# Mutational analysis of an antibody Fv designed against a fungal divalent ion tolerance protein

The target is a divalent ion tolerance protein from Fungi incertae sedis.

Target sequence: MSKCVPDIRAIFVTCPNEEIAKKLSRGLLTEKLVACINVIPKVTSMYWWDGEIEESTEVLLMMKTAADKVENVIQHVNENHPYDVPEVISIKIDDGSKEYMNWVTDSVRKPQLQ

Starting Fv, numbered sequentially along each chain: VH: DVQLQESGPSLVKPSQTLSLTCSVTGDLVTLQYWSWIRKFPGNRLEYMGYVDPNGKPEYNPSLKSRISITRDTSKNQYYLDLNSVTTEDTATYYCANDNKGYWGQGTLVTVSA VL: DIVLTQSPATLSVTPGNSVSLSCRASQSIYTLLHWYQQKSHESPRLLIKAASSRMSGIPSRFSGSGSGTDFTLSINSVETEDFGMYFCQQYLTKIKTFGGGTKLEIK

Here is the predicted structure of the unmutated complex.
Amino acid sequence: MSKCVPDIRAIFVTCPNEEIAKKLSRGLLTEKLVACINVIPKVTSMYWWDGEIEESTEVLLMMKTAADKVENVIQHVNENHPYDVPEVISIKIDDGSKEYMNWVTDSVRKPQLQ
Amino acid sequence: DVQLQESGPSLVKPSQTLSLTCSVTGDLVTLQYWSWIRKFPGNRLEYMGYVDPNGKPEYNPSLKSRISITRDTSKNQYYLDLNSVTTEDTATYYCANDNKGYWGQGTLVTVSA
Amino acid sequence: DIVLTQSPATLSVTPGNSVSLSCRASQSIYTLLHWYQQKSHESPRLLIKAASSRMSGIPSRFSGSGSGTDFTLSINSVETEDFGMYFCQQYLTKIKTFGGGTKLEIK
Repeated sequence: MSKCVPDIRAIFVTCPNEEIAKKLSRGLLTEKLVACINVIPKVTSMYWWDGEIEESTEVLLMMKTAADKVENVIQHVNENHPYDVPEVISIKIDDGSKEYMNWVTDSVRKPQLQ
Repeated sequence: DVQLQESGPSLVKPSQTLSLTCSVTGDLVTLQYWSWIRKFPGNRLEYMGYVDPNGKPEYNPSLKSRISITRDTSKNQYYLDLNSVTTEDTATYYCANDNKGYWGQGTLVTVSA
Repeated sequence: DIVLTQSPATLSVTPGNSVSLSCRASQSIYTLLHWYQQKSHESPRLLIKAASSRMSGIPSRFSGSGSGTDFTLSINSVETEDFGMYFCQQYLTKIKTFGGGTKLEIK
């Protein structure tokens, strides 16, 4: 079966607060590394740290971009995130509305190449 | 360009409180982790603690009830208070964002009668 | 606490020769280790992050390797400006720890 759906990835990043989340989001969008970012506030994060289960309130970013941008997104987050080891993970979007998926691809492409 | 500058007294008497200020330029105290680190005579480094982007501090257990790290977002500064000092607290004190490699110049604090 | 043991404590070298500095952790810290240089009367300078990632502006003669408990900082063809103290720092735990340092001095 011939596939016409572009290879789109969802990327998840957690941030310690909304100010950092929005600053990181603006940087990613400005560099055209992602098409769209959802900022999801008040996520309860639970994890082991220093032998204890920690709970914290964080902000979750869900972004959509083309597969060939994922490495650059990861690098940008690693360089600009306040955590020593930021959470930046990617999943493949198997299918979606065709017009939206095409819009994602177009949004991270430069409008014209020289 | 992130720059950090320590300020405060260079001489403190035993049993008093050592109070230092770190002035941050080129970034906001709300956007990073900001730490205090000291270097003893003999070149031993000790991580004292930090304040996170939400203002929550974490402290080295060895300093537990003696240490306080706070910040003032309007002045873009953060602070170290170390209570009940002894001569063993004589050290060069640095403010830092050590994950990003930004350090102040350091300030020598001598605890002496 | 995670203890970092640096060896040797002092390393004498003639400029132009190469050296290796060791840092050993008391338990696995994966690759969560930084290397710092501190020259006399200066602040620590971050050389290598994450065991092997050289910071921007650090000369290529500096390199880091290792994982788990054993880490090495290598300096090829030591230059006169390289003399000073070298520290490793682990950042696996919230409260980080430093090694005792290696003093690199002229032979």

All structures and effects on binding described here come from computational prediction rather than laboratory measurement.

(1) Following light-chain Y30R, the complex is predicted to be about as stable as that of the starting design, which remains the reference. Neither tyrosine nor arginine at this CDR-L1 position keeps a lasting contact with the target, so the added charge appears to have no partner.

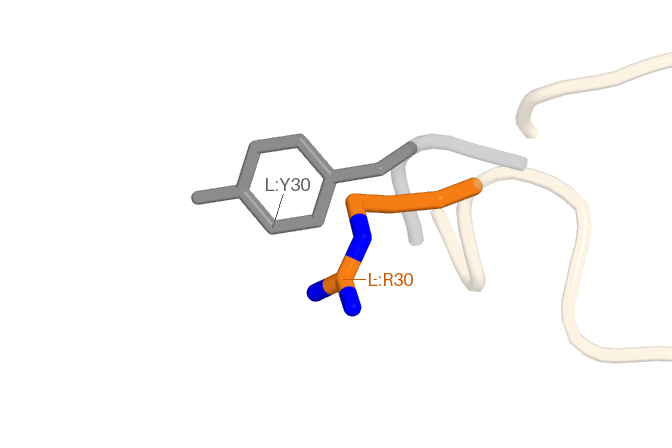
Light-chain Y30R, with the old side chain in gray and the new in orange; target residues, blue in close-ups, are too distant to appear here. Only one of the repeated predictions is pictured each time, with dashes for its possible hydrogen bonds; the text counts only contacts that most of the models share.

(2) With heavy-chain N54M, predicted binding goes down sharply, and the mutation is discarded. In the reference, this CDR-H2 asparagine hydrogen-bonds to target N17 and to the backbone of target P16. The longer, nonpolar methionine cannot reproduce these bonds, which may explain why the variant has no reliably modelled binding orientation.

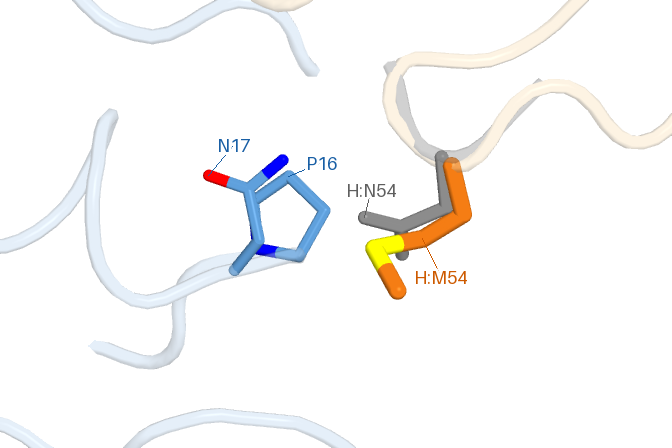
Heavy-chain N54M, superimposed on the reference pose, beside target P16 and N17.

(3) Heavy-chain T30H/Y33D is predicted to be strongly affinity-reducing and is not kept. In the reference CDR-H1, T30 hydrogen-bonds to target E19, and Y33 rests against target P82 and Y83. The variant cannot be placed on the target with confidence. A short, charged aspartate is plausibly a poor partner for two rings, but the effects of the two mutations cannot be separated.

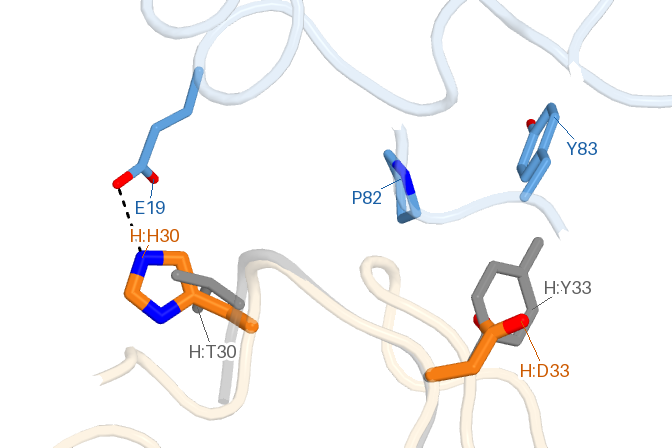
Heavy-chain T30H/Y33D with target E19, P82 and Y83.

(4) Introduced into the binder, heavy-chain Y33F improves the predicted affinity, and the variant becomes the reference. Phenylalanine lies against target P82 and Y83 just as tyrosine does, so the contacts alone do not explain the gain. One possibility is that the ring supplies the useful packing, while the hydroxyl is costly to withdraw from water without a bonding partner.

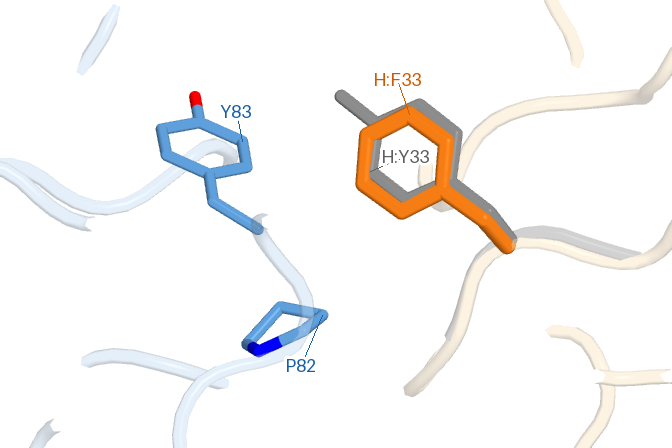
Heavy-chain Y33F with target P82 and Y83.

(5) After heavy-chain N54Y, the computed affinity is much lower, and the reference stands. As with methionine, no dependable bound arrangement emerges. Tyrosine can form hydrogen bonds, but its hydroxyl sits beyond a bulky ring, probably too far out to replace the bonds from asparagine to target P16 and N17.

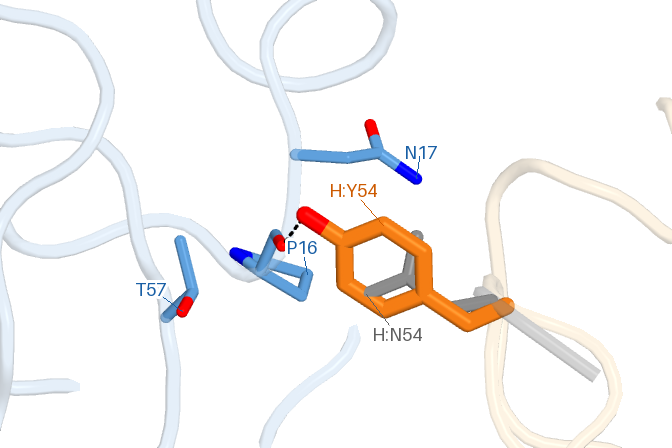
Heavy-chain N54Y with target P16, N17 and T57.

(6) Following light-chain L32F, the modelled complex is about equally stable, so leucine is retained. This CDR-L1 leucine only grazes target V85, whereas phenylalanine packs against it. The pairing of two hydrophobic side chains is chemically reasonable, but the fuller contact brings no evident benefit.

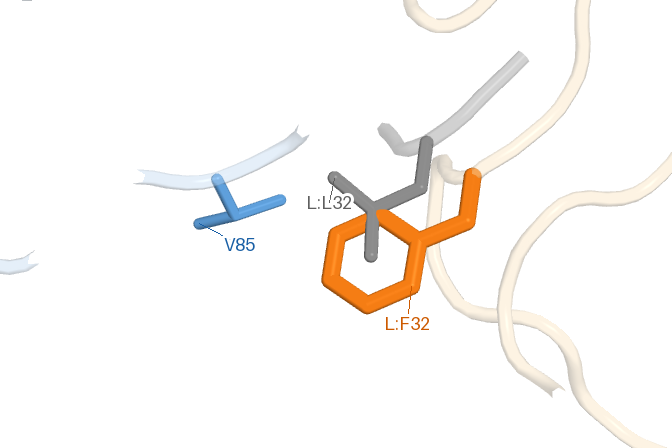
Light-chain L32F with target V85.

(7) With heavy-chain N54A/N99R, predicted binding goes down, and neither mutation is kept. In CDR-H3, N99 packs against target D84 and hydrogen-bonds to it. Arginine forms a salt bridge with D84, packs against it and target Y83, and bonds to the target backbone at H81, Y83 and D84. Heavy-chain A54, however, gives up the hydrogen bonds to target P16 and N17 and merely brushes N17. That loss may outweigh the richer contacts of arginine, although neither mutation is tested alone.

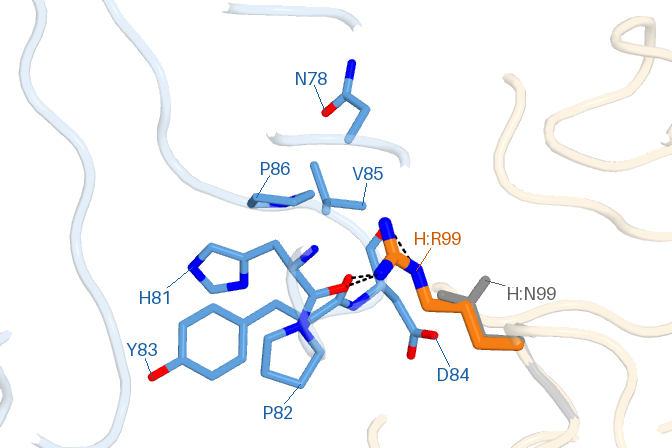
Heavy-chain N99R with target residues including H81, Y83 and D84.

(8) Heavy-chain L31F is affinity-reducing in the prediction and is set aside. The CDR-H1 leucine sits against the helical target residues E19, I20 and K23. Phenylalanine keeps E19 and K23 but loses I20, the most hydrophobic of them, which suggests that a larger, flat ring fits this surface less well.

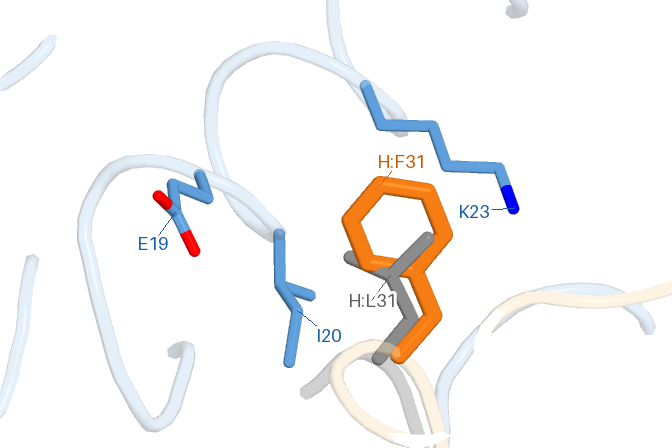
Heavy-chain L31F with target E19, I20 and K23.

(9) Introduced together, heavy-chain N99K/light-chain T93S improve the predicted affinity, and both pass into the reference. Where asparagine engages only target D84, lysine packs along target Y83 and D84 and hydrogen-bonds to the backbone of N78, H81 and Y83. The neighbouring heavy-chain K100 loses its own bond to the H81 backbone. In CDR-L3, serine, like threonine, makes only glancing contact with target W49 and D50. The contacts point to lysine, whose amino group suits a cluster of backbone carbonyls, but the gain can be assigned only to the pair.

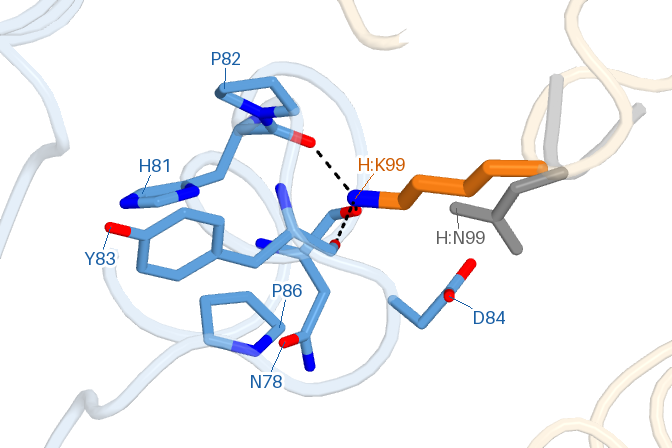
Heavy-chain N99K with target residues including N78, H81, Y83 and D84.

(10) After heavy-chain E58G/K99V, the expected affinity is lower, and the reference is unchanged. Valine still touches target D84 but loses the packing against Y83 and all of lysine's bonds to the target backbone. Hydrogen bonds gained from heavy-chain K100 to the target H81 backbone, and from the heavy-chain P53 backbone to target N17, do not compensate. Position 58 in CDR-H2 has no persistent target contact with either residue, although glycine could contribute by loosening the loop.

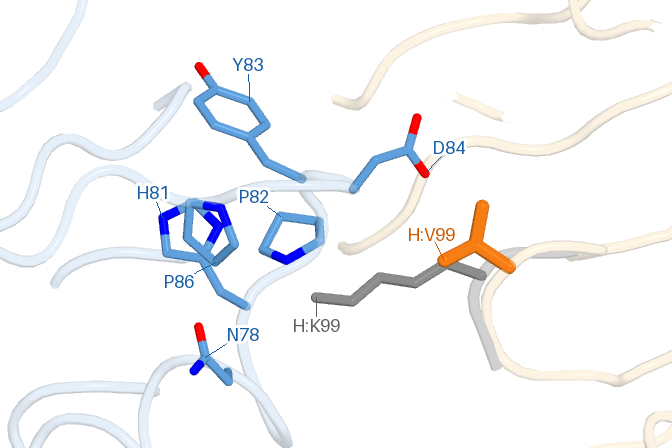
Heavy-chain K99V with target residues including N78, H81, Y83 and D84.

(11) Following heavy-chain L31Q/K100R, the predicted stability of the complex is essentially unchanged, and the pair is not adopted. Glutamine exchanges leucine's packing against target E19, I20 and K23 for a hydrogen bond to E19, while heavy-chain T30 loses its bond to that residue. At heavy-chain position 100, arginine and lysine alike scarcely reach target E79. A polar contact may therefore substitute for packing on this helix, provided the arginine is not masking a loss.

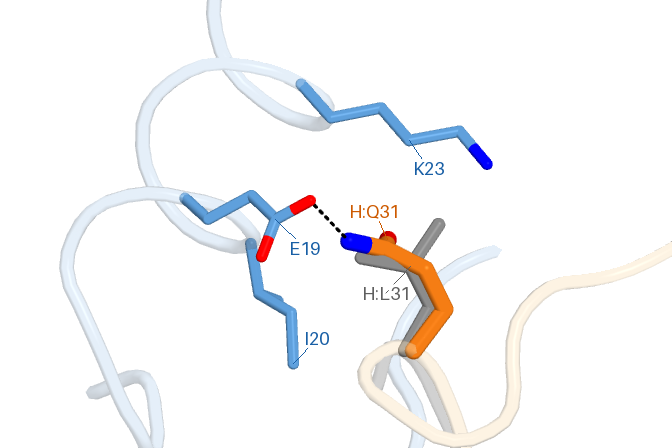
Heavy-chain L31Q with target E19, I20 and K23.

(12) With heavy-chain P53I/light-chain S93N, predicted binding falls steeply, and both mutations are dropped. In the reference, P53 in CDR-H2 nestles against target P16, I20 and P82, whereas light-chain S93 only skims target W49 and D50. The variant's placement is too uncertain for its contacts to be read. Loss of the compact, loop-stiffening proline is the likelier cause, though this trial does not isolate it.

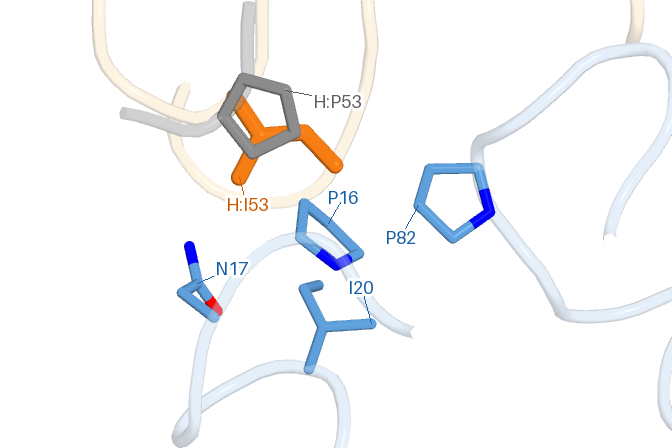
Heavy-chain P53I with target P16, N17, I20 and P82.

(13) Heavy-chain K99Y is computed to be affinity-reducing, so lysine stays. Tyrosine keeps only the packing against target D84, losing that against Y83 and the backbone bonds to N78, H81 and Y83. Heavy-chain K100 again recovers its bond to target H81 without making up the difference. This single mutation supports the inference from valine that the site favors a flexible, positively charged hydrogen-bond donor over packing alone.

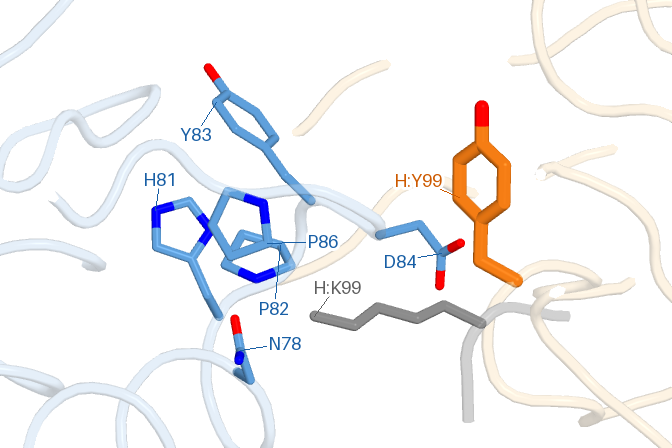
Heavy-chain K99Y with target residues including N78, H81, Y83 and D84.

(14) Introduced into CDR-H1, heavy-chain L28I/L31I compromises the predicted affinity and is not carried forward. Position 28 remains in marginal contact with target E19, and position 31 still lies against target E19, I20 and K23. The heavy-chain P53 backbone even gains a hydrogen bond to target N17. The contacts thus do not account for the decline; isoleucine's branching next to the backbone might suit the loop less well.

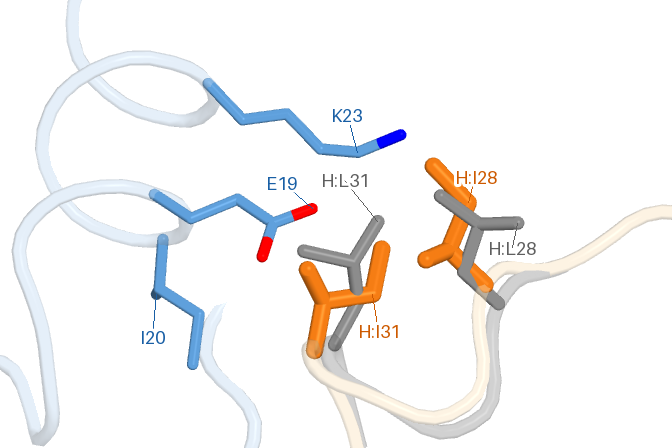
Heavy-chain L28I/L31I with target E19, I20 and K23.

(15) After light-chain Y91R, the predicted affinity is higher, and the variant becomes the reference. The CDR-L3 tyrosine packs against target D84; arginine preserves this contact and adds a salt bridge, joining light-chain K96 at the same carboxylate. Elsewhere, the backbones of heavy-chain T30 and P53 gain hydrogen bonds to target N17, and heavy-chain K99 gains packing against target P82 while losing its bond to the N78 backbone. Better charge pairing at D84 is the simplest explanation, though these adjustments may contribute.

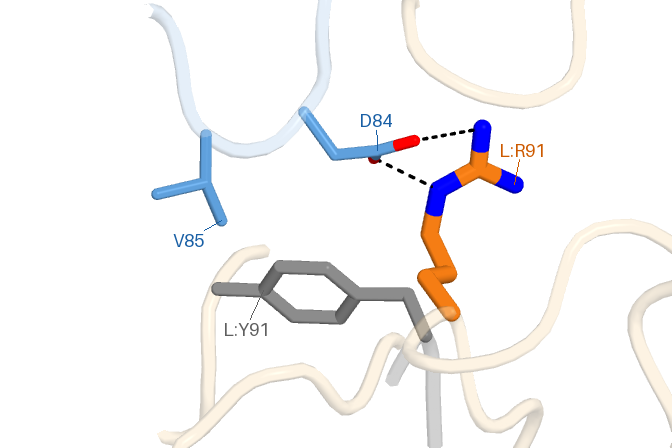
Light-chain Y91R with target D84 and V85.

(16) Following heavy-chain P53K, the complex is predicted to be far less stable, and proline is retained. In the reference, proline packs against target P16 and I20, and its backbone bonds to target N17. With lysine, no trustworthy binding geometry is obtained. Since the isoleucine-containing variant fares similarly, the likely requirement is proline's particular shape and backbone restraint, which may also position the adjacent heavy-chain N54.

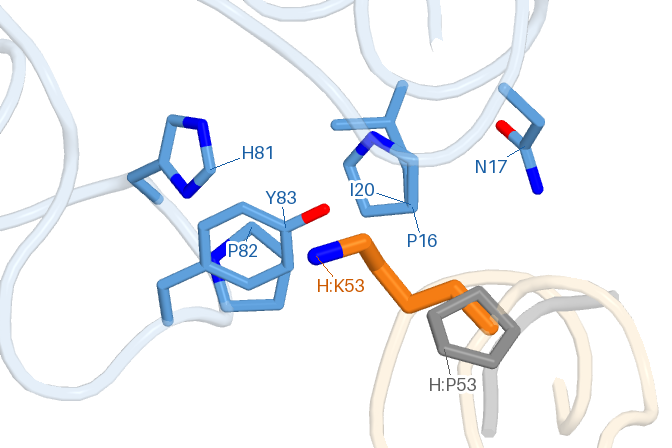
Heavy-chain P53K, superimposed on the reference pose, with target residues including P16, N17, I20 and P82.

The best design overall is that of trial 15, which carries heavy-chain Y33F/N99K and light-chain Y91R/T93S. It is predicted to bind far better than the starting Fv, and its interface is modelled with confidence.

Final Fv: VH: DVQLQESGPSLVKPSQTLSLTCSVTGDLVTLQFWSWIRKFPGNRLEYMGYVDPNGKPEYNPSLKSRISITRDTSKNQYYLDLNSVTTEDTATYYCANDKKGYWGQGTLVTVSA VL: DIVLTQSPATLSVTPGNSVSLSCRASQSIYTLLHWYQQKSHESPRLLIKAASSRMSGIPSRFSGSGSGTDFTLSINSVETEDFGMYFCQQRLSKIKTFGGGTKLEIK

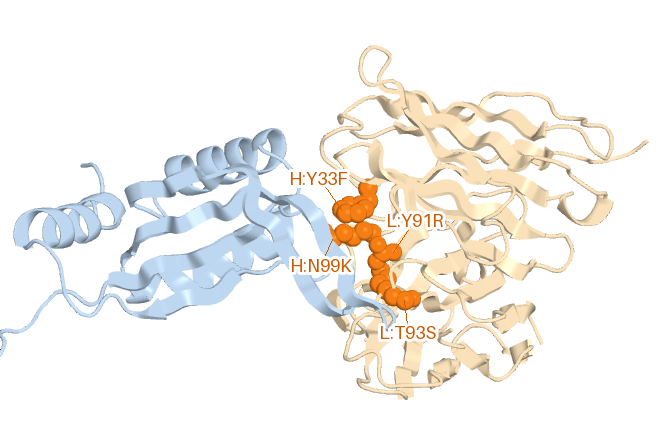
The whole final complex, with the target in pale blue, the binder in pale orange and the side chains that differ from the start as orange spheres.

The predictions favor a binder that meets the target's H81 to V85 loop with both positive charge and nonpolar packing. Light-chain R91 and K96 form salt bridges with target D84, while a lysine at heavy-chain position 99 reaches the loop's backbone. At heavy-chain position 33, phenylalanine is preferred to tyrosine against target P82 and Y83. Either leucine or phenylalanine serves at light-chain position 32, beside target V85.

Around target P16 to K23, the predictions favor proline at heavy-chain position 53 and the short hydrogen-bonding amide of asparagine at 54. Leucine at heavy-chain position 31 covers the helix, and glutamine is tolerated there, at least alongside K100R. Light-chain K94 adds a further attachment through target W49, D50 and E54, including a salt bridge to E54, although neither it nor light-chain K96 is varied in these trials.

The changes the predictions most clearly disfavor are replacement of heavy-chain P53 and larger side chains at heavy-chain position 54, followed by phenylalanine at heavy-chain 31 and tyrosine at heavy-chain 99. The heavy-chain pair T30H/Y33D is also strongly disfavored. Added positive charge is not enough in itself: it is predicted to help where it finds a carboxylate or backbone carbonyls and leaves the CDR-H2 contacts intact.